The surface covered by this nanobody was a patch of strands and loops, rich in aromatic and aliphatic side chains, on a YopX protein domain-containing protein from unclassified Caudoviricetes. Every structure and binding effect described here was predicted by computation, not measured.

The target sequence, possibly one domain of the protein, was: MTEYTARLEDWGVIDGKNQIFGNVFEDSKGRFDDGQYVKTSPSEQNLHLLEEGDVVHTKNSVYLLGKRQPEYDARLESWYVLPMNSGICGKIQDDKKRRFQDGDVVYTTRVVEGNVEAYKVIRTRNSTYLLGKPYDPSNS

The starting nanobody, numbered sequentially rather than by an antibody scheme, was: QVQLQESGGGLVQAGGSLRLSCAASGNISNINIMGWYRQAPGKEREFVAGIFNGGTNYADSVKGRFTISRDNAKNTVYLQMNSLKPEDTAVYYCAAHDFRRPTTYWGQGTQVTVSS

In silico complex, binder last:
């Protein structure tokens, strides 16, 4: 039986910082609500070798890894939801389908799968998107 | 500070066509996306079509029958509605979206009535 402080879902590795991101669940230290996005403290493990079911030790915690962040076709930054679930507007980045250049303002079709929250992958009729930070008027 | 004026609605027989226009005025330099929504009696407003710099989006119920287009010189968006059906009867609203401020501007609507 492996001891752990919390579980991470939809996780991935942050290159260059030896850290993991994900949505935290069952945090026994009471620091985070279930579903909250976190970036962990650094680990001394080789994070490139991690898989679902592994336990990762960070400076401050021990995490059980659930499912890795799903693959996506592009990322959307400074996004917001259009009226009547008509889609998501945002600045596209890293478009793997090569339809748009980074920074272009795009408008998706309606979301058909996934939670519309920061750092989640959602599916529209035509594509999948990693949602970055939503529009934030305080950064203007 | 963005005003939208729809025109082109009316009464048409099933199978017919109509072309809606939406002229935008005011502070429109930050309007990246324009589109059409509709509301039938007793129903919620629903998306019909949208246009942005990189393409167009359509609701499933109108794809292949409706075409959205834009005349940037006139700041006008058009909805060409072909093969009209009675279920297309609704008030059609033009909408404009300002990406820098997630604000939707709405027109007052234009009635489209499709009779059998």
């Amino acid at each position: 039986m492996t001891e752990y402080t919390a579980r991470l879902e939809d996780w991935g590795v942050i290159d260059g910082k030896n850290q993991i991101f994900g949505n935290v669940f069952e945090d026994s230290k009471g620091r985070f609500d279930d579903g909250q996005y976190v970036k962990t403290s650094p680990s001394e493990q080789n994070l490139h070798l991690l898989e679902e079911g592994d336990v990762v030790h960070t400076k401050n915690s021990v995490y059980l890894l659930g499912k890795r962040q799903p693959e996506y076709d592009a990322r959307l930054e400074s996004w917001y939801v259009l009226p009547m679930n008509s889609g998501i507007c945002g600045k596209i980045q890293d478009d793997k389908k090569r339809r748009f250049q980074d920074g272009d303002v795009v408008y998706t079709t309606r979301v058909v799968e996934g939670n519309v929250e920061a750092y989640k992958v959602i599916r529209t009729r035509n594509s999948t998107y990693l949602l970055g930070k939503p529009y934030d008027p305080s950064n203007s | 500070q963005v005003q939208l004026q729809e025109s082109g609605g009316g009464l048409v027989q099933a199978g017919g066509s109509l072309r809606l226009s939406c002229a935008a005025s005011g502070n429109i330099s930050n309007i990246n996306i324009m589109g059409w929504y509709r509301q039938a009696p007793g129903k919620e407003r629903e998306f019909v079509a949208g246009i942005f710099n990189g393409g167009t989006n359509y609701a499933d119920s109108v794809k292949g029958r409706f075409t959205i287009s834009r005349d940037n010189a006139k700041n006008t968006v058009y909805l060409q509605m072909n093969s009209l059906k009675p279920e297309d009867t609704a008030v059609y609203y033009c909408a404009a979206h300002d990406f820098r401020r997630p604000t939707t501007y709405w027109g007052q609507g234009t009635q489209v009535t499709v009779s059998s």

Initially, the binder's Ile33 (CDR1), Phe52 and Asn57 (both CDR2) gathered around target Tyr107. CDR3 lay across target Tyr80, Leu82, Pro83, Val105 and Tyr135, while the framework covered target Pro83, Met84 and Ser86. Each design was made from, and compared with, the best one so far, called the parent sequence.

The p.Gly54Tyr and p.Thr104Tyr substitutions together compromised predicted affinity. In the parent, Gly54 of CDR2 had only grazed target Phe100, and Thr104 of CDR3 had rested on target Pro83. The variant could not be placed reliably on the target. Either new ring may have been too bulky, but their effects could not be separated, and both were dropped.

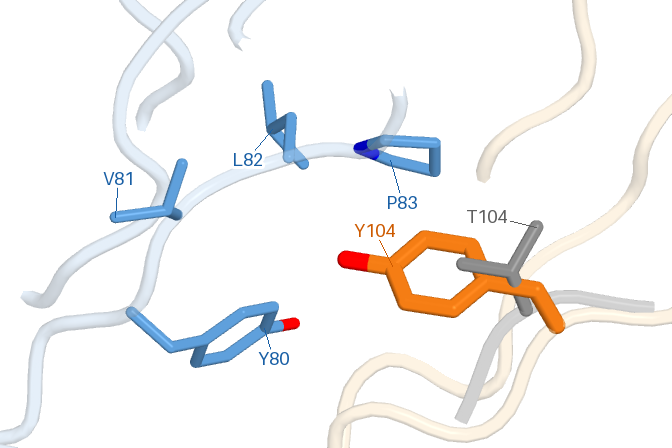
The p.Thr104Tyr substitution is shown near target Tyr80, Leu82 and Pro83, with the old side chain gray, the new one orange and target residues blue. Only one of the repeated predictions is pictured each time, with dashes for its possible hydrogen bonds; the description keeps to bonds found in a majority of the models.

For the design with p.Pro102Phe and p.Thr104Val, the result was a large loss in computed binding. Pro102 of CDR3 had sat against target Tyr80 and Tyr135, and no trustworthy arrangement emerged after the change. Valine is about the size of the threonine that had touched target Pro83, so crowding by phenylalanine seemed the likelier cause, though it was not tested alone.

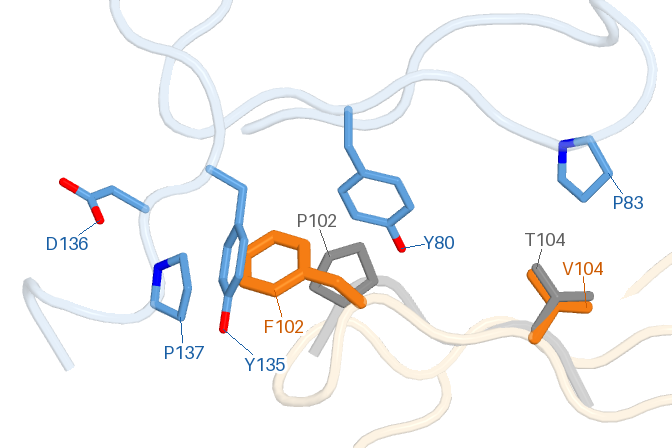
Here p.Pro102Phe and p.Thr104Val are laid onto the parent's pose beside target Tyr80, Pro83 and Tyr135.

Per the model, p.Ile33Trp with p.His97Asn probably boosted affinity. Binder Ile33 had touched target Cys89 and Tyr107, whereas the broader tryptophan spanned Leu82 and Tyr107. In CDR3, His97 had leaned on target Leu82 and Pro83, whereas Asn97 kept Leu82 and hydrogen-bonded to target Tyr80 and Tyr107. An amide can both donate and accept hydrogen bonds, which plausibly suited these tyrosines. The binder also shifted, and its Tyr37 gained a hydrogen bond to the backbone of target Pro83. The pair shared the credit and entered the parent sequence.

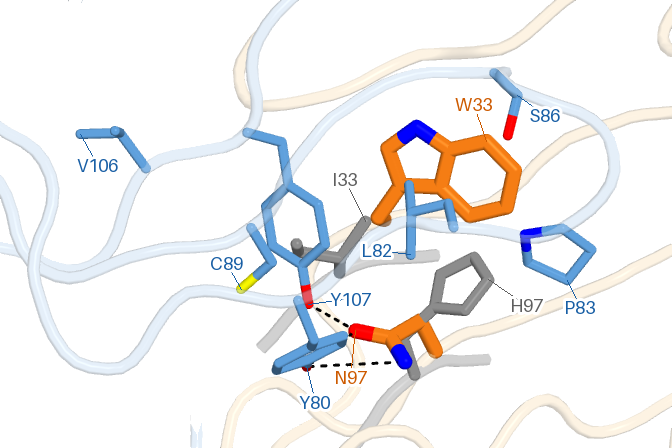
The p.Ile33Trp and p.His97Asn substitutions appear among target Tyr80, Leu82, Cys89 and Tyr107.

The sequence containing p.Trp33Pro and p.Asn57Arg was predicted to bind far more loosely, and it had no dependable pose. Proline removed the ring that had covered target Leu82 and Tyr107. Arginine replaced a compact side chain that had touched target Thr109 and hydrogen-bonded to the backbone of target Ser86. Either change could have been responsible.

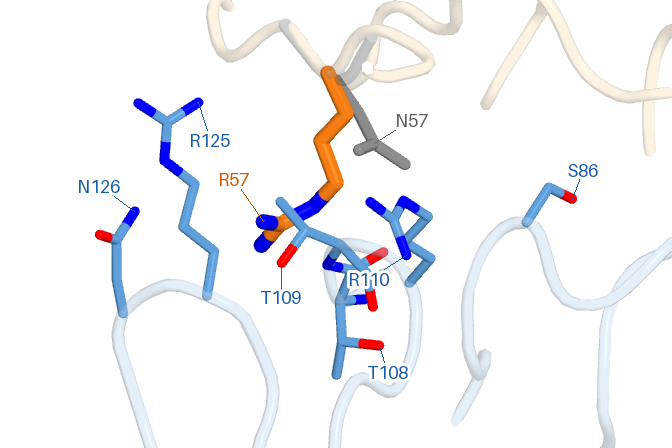
The p.Asn57Arg substitution is laid onto the parent's pose near target Ser86, Thr109, Arg110 and Arg125.

With p.Asn57Leu and p.Asn97Ile, the modelled interaction was undermined. Binder Leu57 now met target Tyr107, and Ile97 met target Pro83, but neither hydrocarbon side chain could reproduce the asparagines' hydrogen bonds. The binder moved, separating its Trp33 from target Tyr107 and its Phe52 from target Val106. Fresh packing against target Tyr80 apparently did not compensate, and the parent sequence stood.

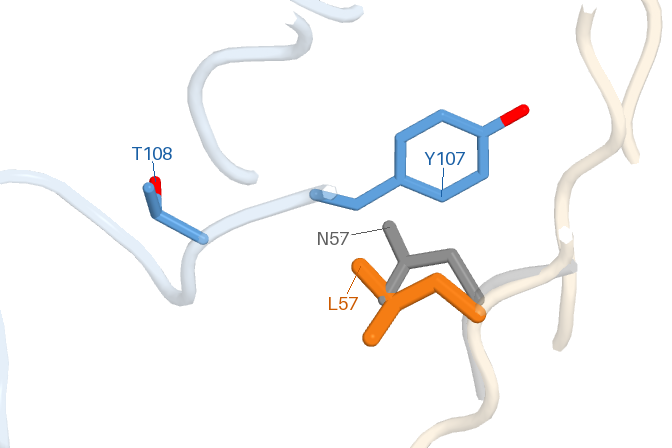
The p.Asn57Leu substitution is drawn beside target Tyr107 and Thr108, with the old binder laid onto the new pose.

Bearing p.Asn53Ser and p.Arg101Leu, the binder was expected to bind more strongly. Position 53 in CDR2 made no lasting target contact before or after. In CDR3, Arg101 had lain against target Tyr135 and hydrogen-bonded through its backbone to target Tyr80; the backbone of Leu101 bonded to Tyr135 instead. Binder Asp60 regained a salt bridge with target Arg125, while some CDR3 contacts lapsed. These mixed changes did not clearly explain the gain. Both substitutions were carried forward.

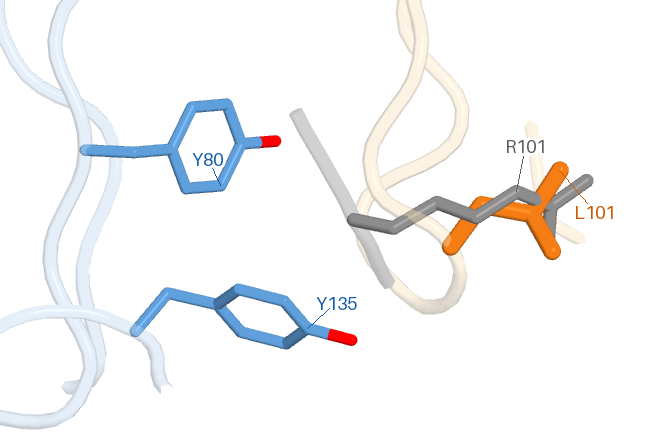
The p.Arg101Leu substitution is shown with target Tyr80 and Tyr135.

The p.Asn97Thr and p.Leu101Trp substitutions lowered predicted affinity. Binder Thr97 only brushed target Tyr80, Leu82 and Tyr107, without asparagine's hydrogen bonds, suggesting that a polar group here also needed enough reach. Binder Trp101 made little contact with target Tyr80 or Tyr135 despite its size, and the backbone bond to Tyr135 disappeared. Neither was kept.

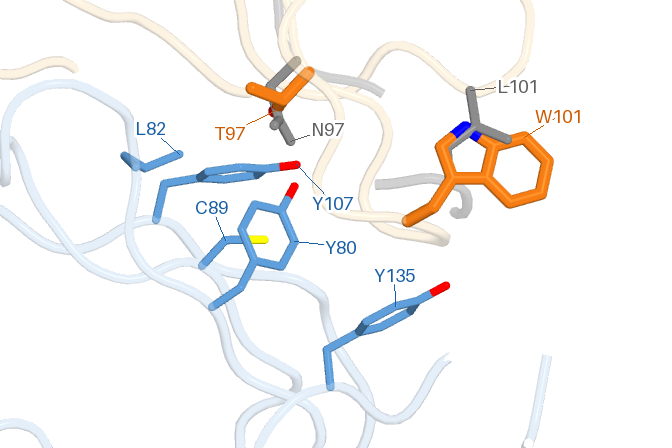
Both p.Asn97Thr and p.Leu101Trp are drawn with target Tyr80, Leu82, Tyr107 and Tyr135.

For the design with p.Arg100Lys and p.Pro102Met, computed binding was about level with the parent sequence. Binder Arg100 had scarcely reached target Tyr135, whereas Lys100 bonded to it through its backbone. Binder Met102 kept proline's contacts with target Tyr80 and Tyr135 and added Cys89. Losses elsewhere, including the hydrogen bond from binder Asn97 to target Tyr80, may have offset these additions. The parent was retained.

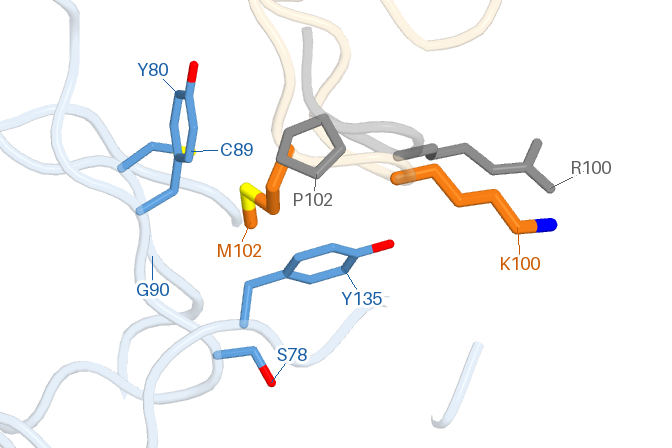
The p.Arg100Lys and p.Pro102Met substitutions appear near target Tyr80, Cys89 and Tyr135.

Per the model, p.Phe52Ile probably lowered affinity sharply. The binder's phenyl ring had packed against target Val106 and Tyr107, and without it no convincing complex formed. Isoleucine is also hydrophobic, so this lone substitution suggested that shape mattered: a short, branched chain offers no flat face to a neighbouring tyrosine.

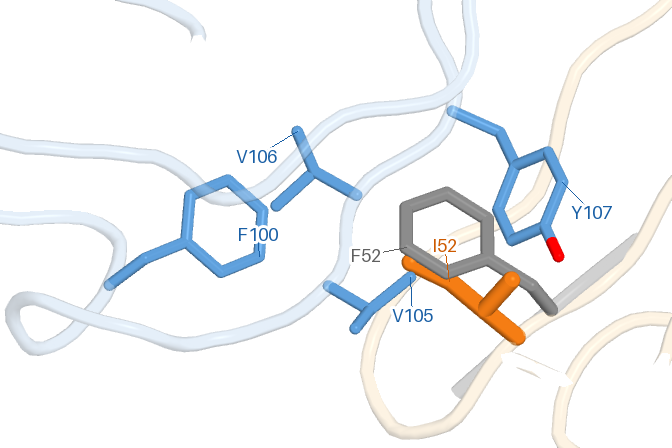
The p.Phe52Ile substitution is shown beside target Phe100, Val105, Val106 and Tyr107.

The sequence containing p.Phe52Met bound far more loosely in the prediction, and its placement was uncertain. Methionine is longer and more flexible than isoleucine, but reach alone apparently could not replace the ring against target Val106 and Tyr107.

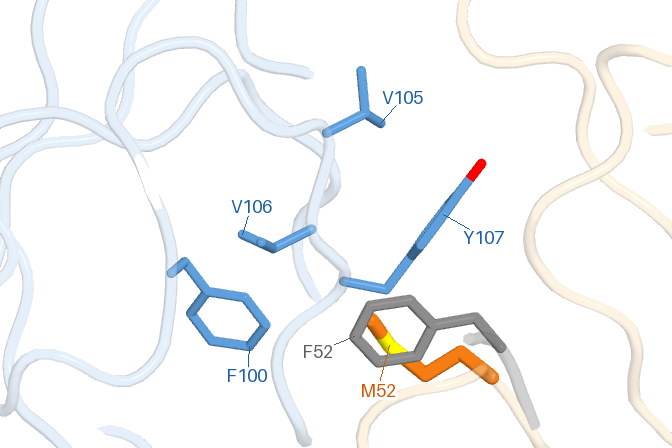
Target Phe100, Val105, Val106 and Tyr107 are drawn around p.Phe52Met.

With p.Phe52Asn and p.Phe99Ala, the computed interaction was severely undermined, leaving no reliable pose. The design removed both the CDR2 ring on target Val106 and Tyr107 and the CDR3 ring on target Cys89 and Val105. Since changing position 52 alone had been so costly, the share due to alanine could not be judged.

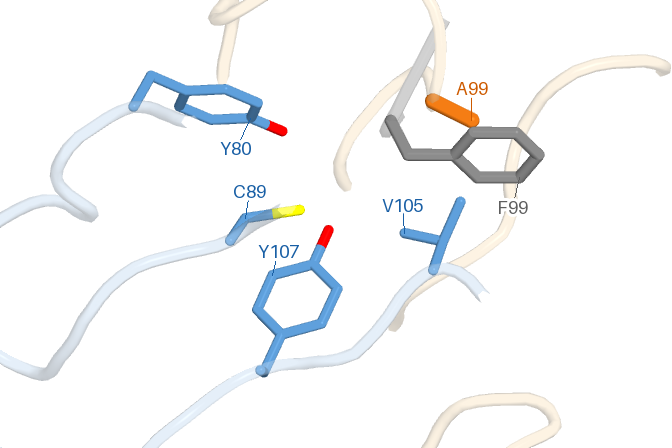
The p.Phe99Ala substitution is shown with target Tyr80, Cys89, Val105 and Tyr107.

Bearing p.Phe52Leu, the binder was expected to bind much less strongly, and it could not be positioned with confidence. Leucine branches at the same carbon as phenylalanine but is smaller and not flat. This strengthened the inference that target Val106 and Tyr107 favored an aromatic partner, and binder Phe52 stayed.

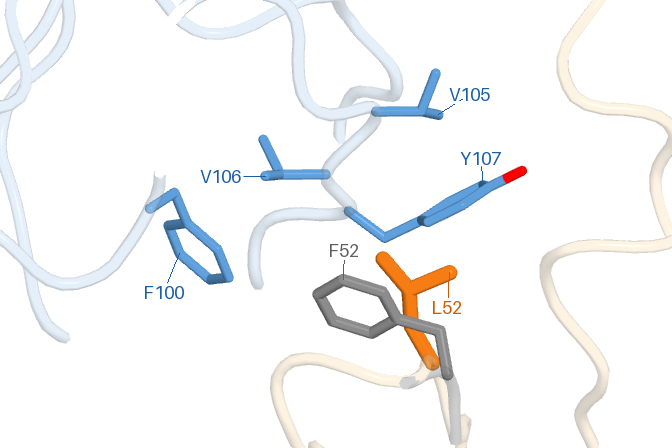
Here p.Phe52Leu is laid onto the parent's pose near target Phe100, Val106 and Tyr107.

The p.Phe99Leu substitution compromised predicted affinity, though less drastically than the same exchange at position 52. Binder Leu99 still touched target Val105 but no longer reached Cys89. Polar contacts rearranged too: binder Asn32 gained a hydrogen bond to target Tyr107, while binder Leu101 lost its bond to target Tyr135. The larger ring probably filled this spot better, and it was retained.

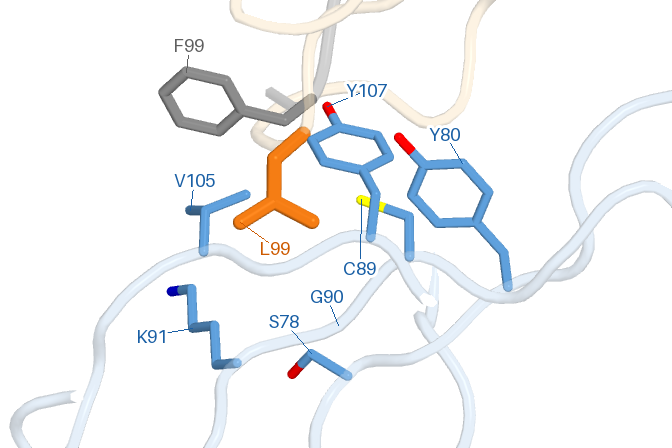
The p.Phe99Leu substitution appears among target Tyr80, Cys89, Val105 and Tyr107.

For the design with p.Trp33Glu and p.Asp98Trp, the result was a large loss in modelled binding, with no credible pose to inspect. Glutamate put a charge where binder Trp33 had covered target Leu82 and Tyr107, and burying an unpaired charge is generally costly. Binder Asp98 had only skimmed target Tyr80, but a bulky replacement might also have disturbed CDR3. Both were discarded.

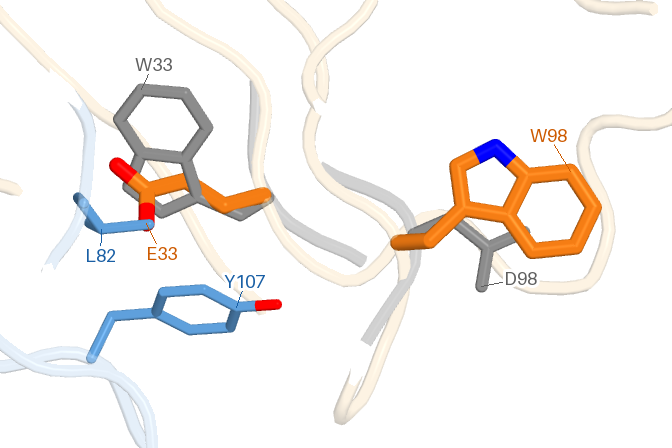
Both p.Trp33Glu and p.Asp98Trp are laid onto the parent's pose beside target Leu82 and Tyr107.

Per the model, p.Pro102Ala probably boosted affinity. Alanine touched target Tyr80 and Tyr135 just as proline had. Nearby, the backbone hydrogen bond to Tyr135 passed from binder Leu101 to Arg100, and binder Asn97 recovered contact with target Leu82. Releasing proline's backbone constraint may have let CDR3 settle more comfortably. The substitution was kept.

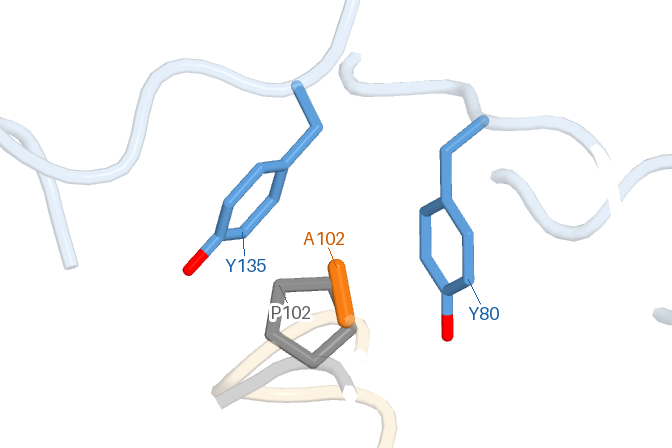
The p.Pro102Ala substitution is shown with target Tyr80 and Tyr135.

That design was the best overall, carrying p.Ile33Trp, p.Asn53Ser, p.His97Asn, p.Arg101Leu and p.Pro102Ala. It was predicted to bind far better than the starting nanobody, with moderate confidence in its interface.

Its sequence was: QVQLQESGGGLVQAGGSLRLSCAASGNISNINWMGWYRQAPGKEREFVAGIFSGGTNYADSVKGRFTISRDNAKNTVYLQMNSLKPEDTAVYYCAANDFRLATTYWGQGTQVTVSS

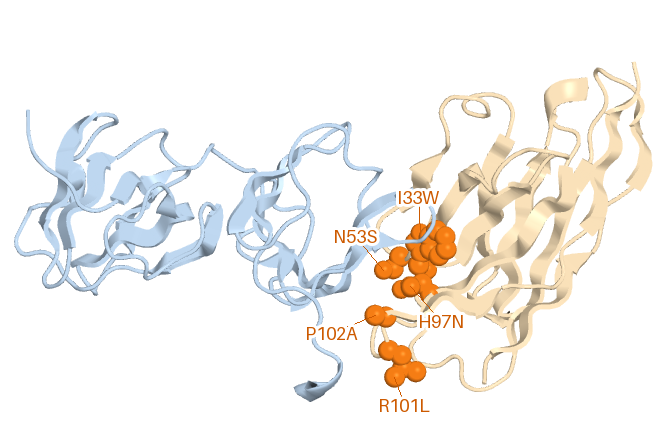
The whole final complex is shown with the target pale blue, the binder pale orange and side chains that differ from the start as orange spheres.

The predictions favored a binder that surrounded target Tyr107 with aromatic packing and well-placed hydrogen bonds. The clearest need was binder Phe52, against target Phe100, Val106 and Tyr107, followed by Phe99 against target Val105. Binder Trp33 supplied a broad face over target Leu82 and Tyr107, and Asn97 an amide between target Tyr80 and Tyr107, although neither position was changed alone. At binder position 102, small alanine did best against target Tyr80 and Tyr135. The binder's Tyr37, Asn57, Thr104 and Trp106 supported the interface around target Pro83 to Ser86, and its Asp60 paired with target Arg125.

The predictions disfavored aliphatic replacements for binder Phe52 or Phe99. On the weaker evidence of paired substitutions, they also argued against proline or glutamate at binder position 33, giving up asparagine at 57 or 97, and adding large rings at 54, 98, 101, 102 or 104.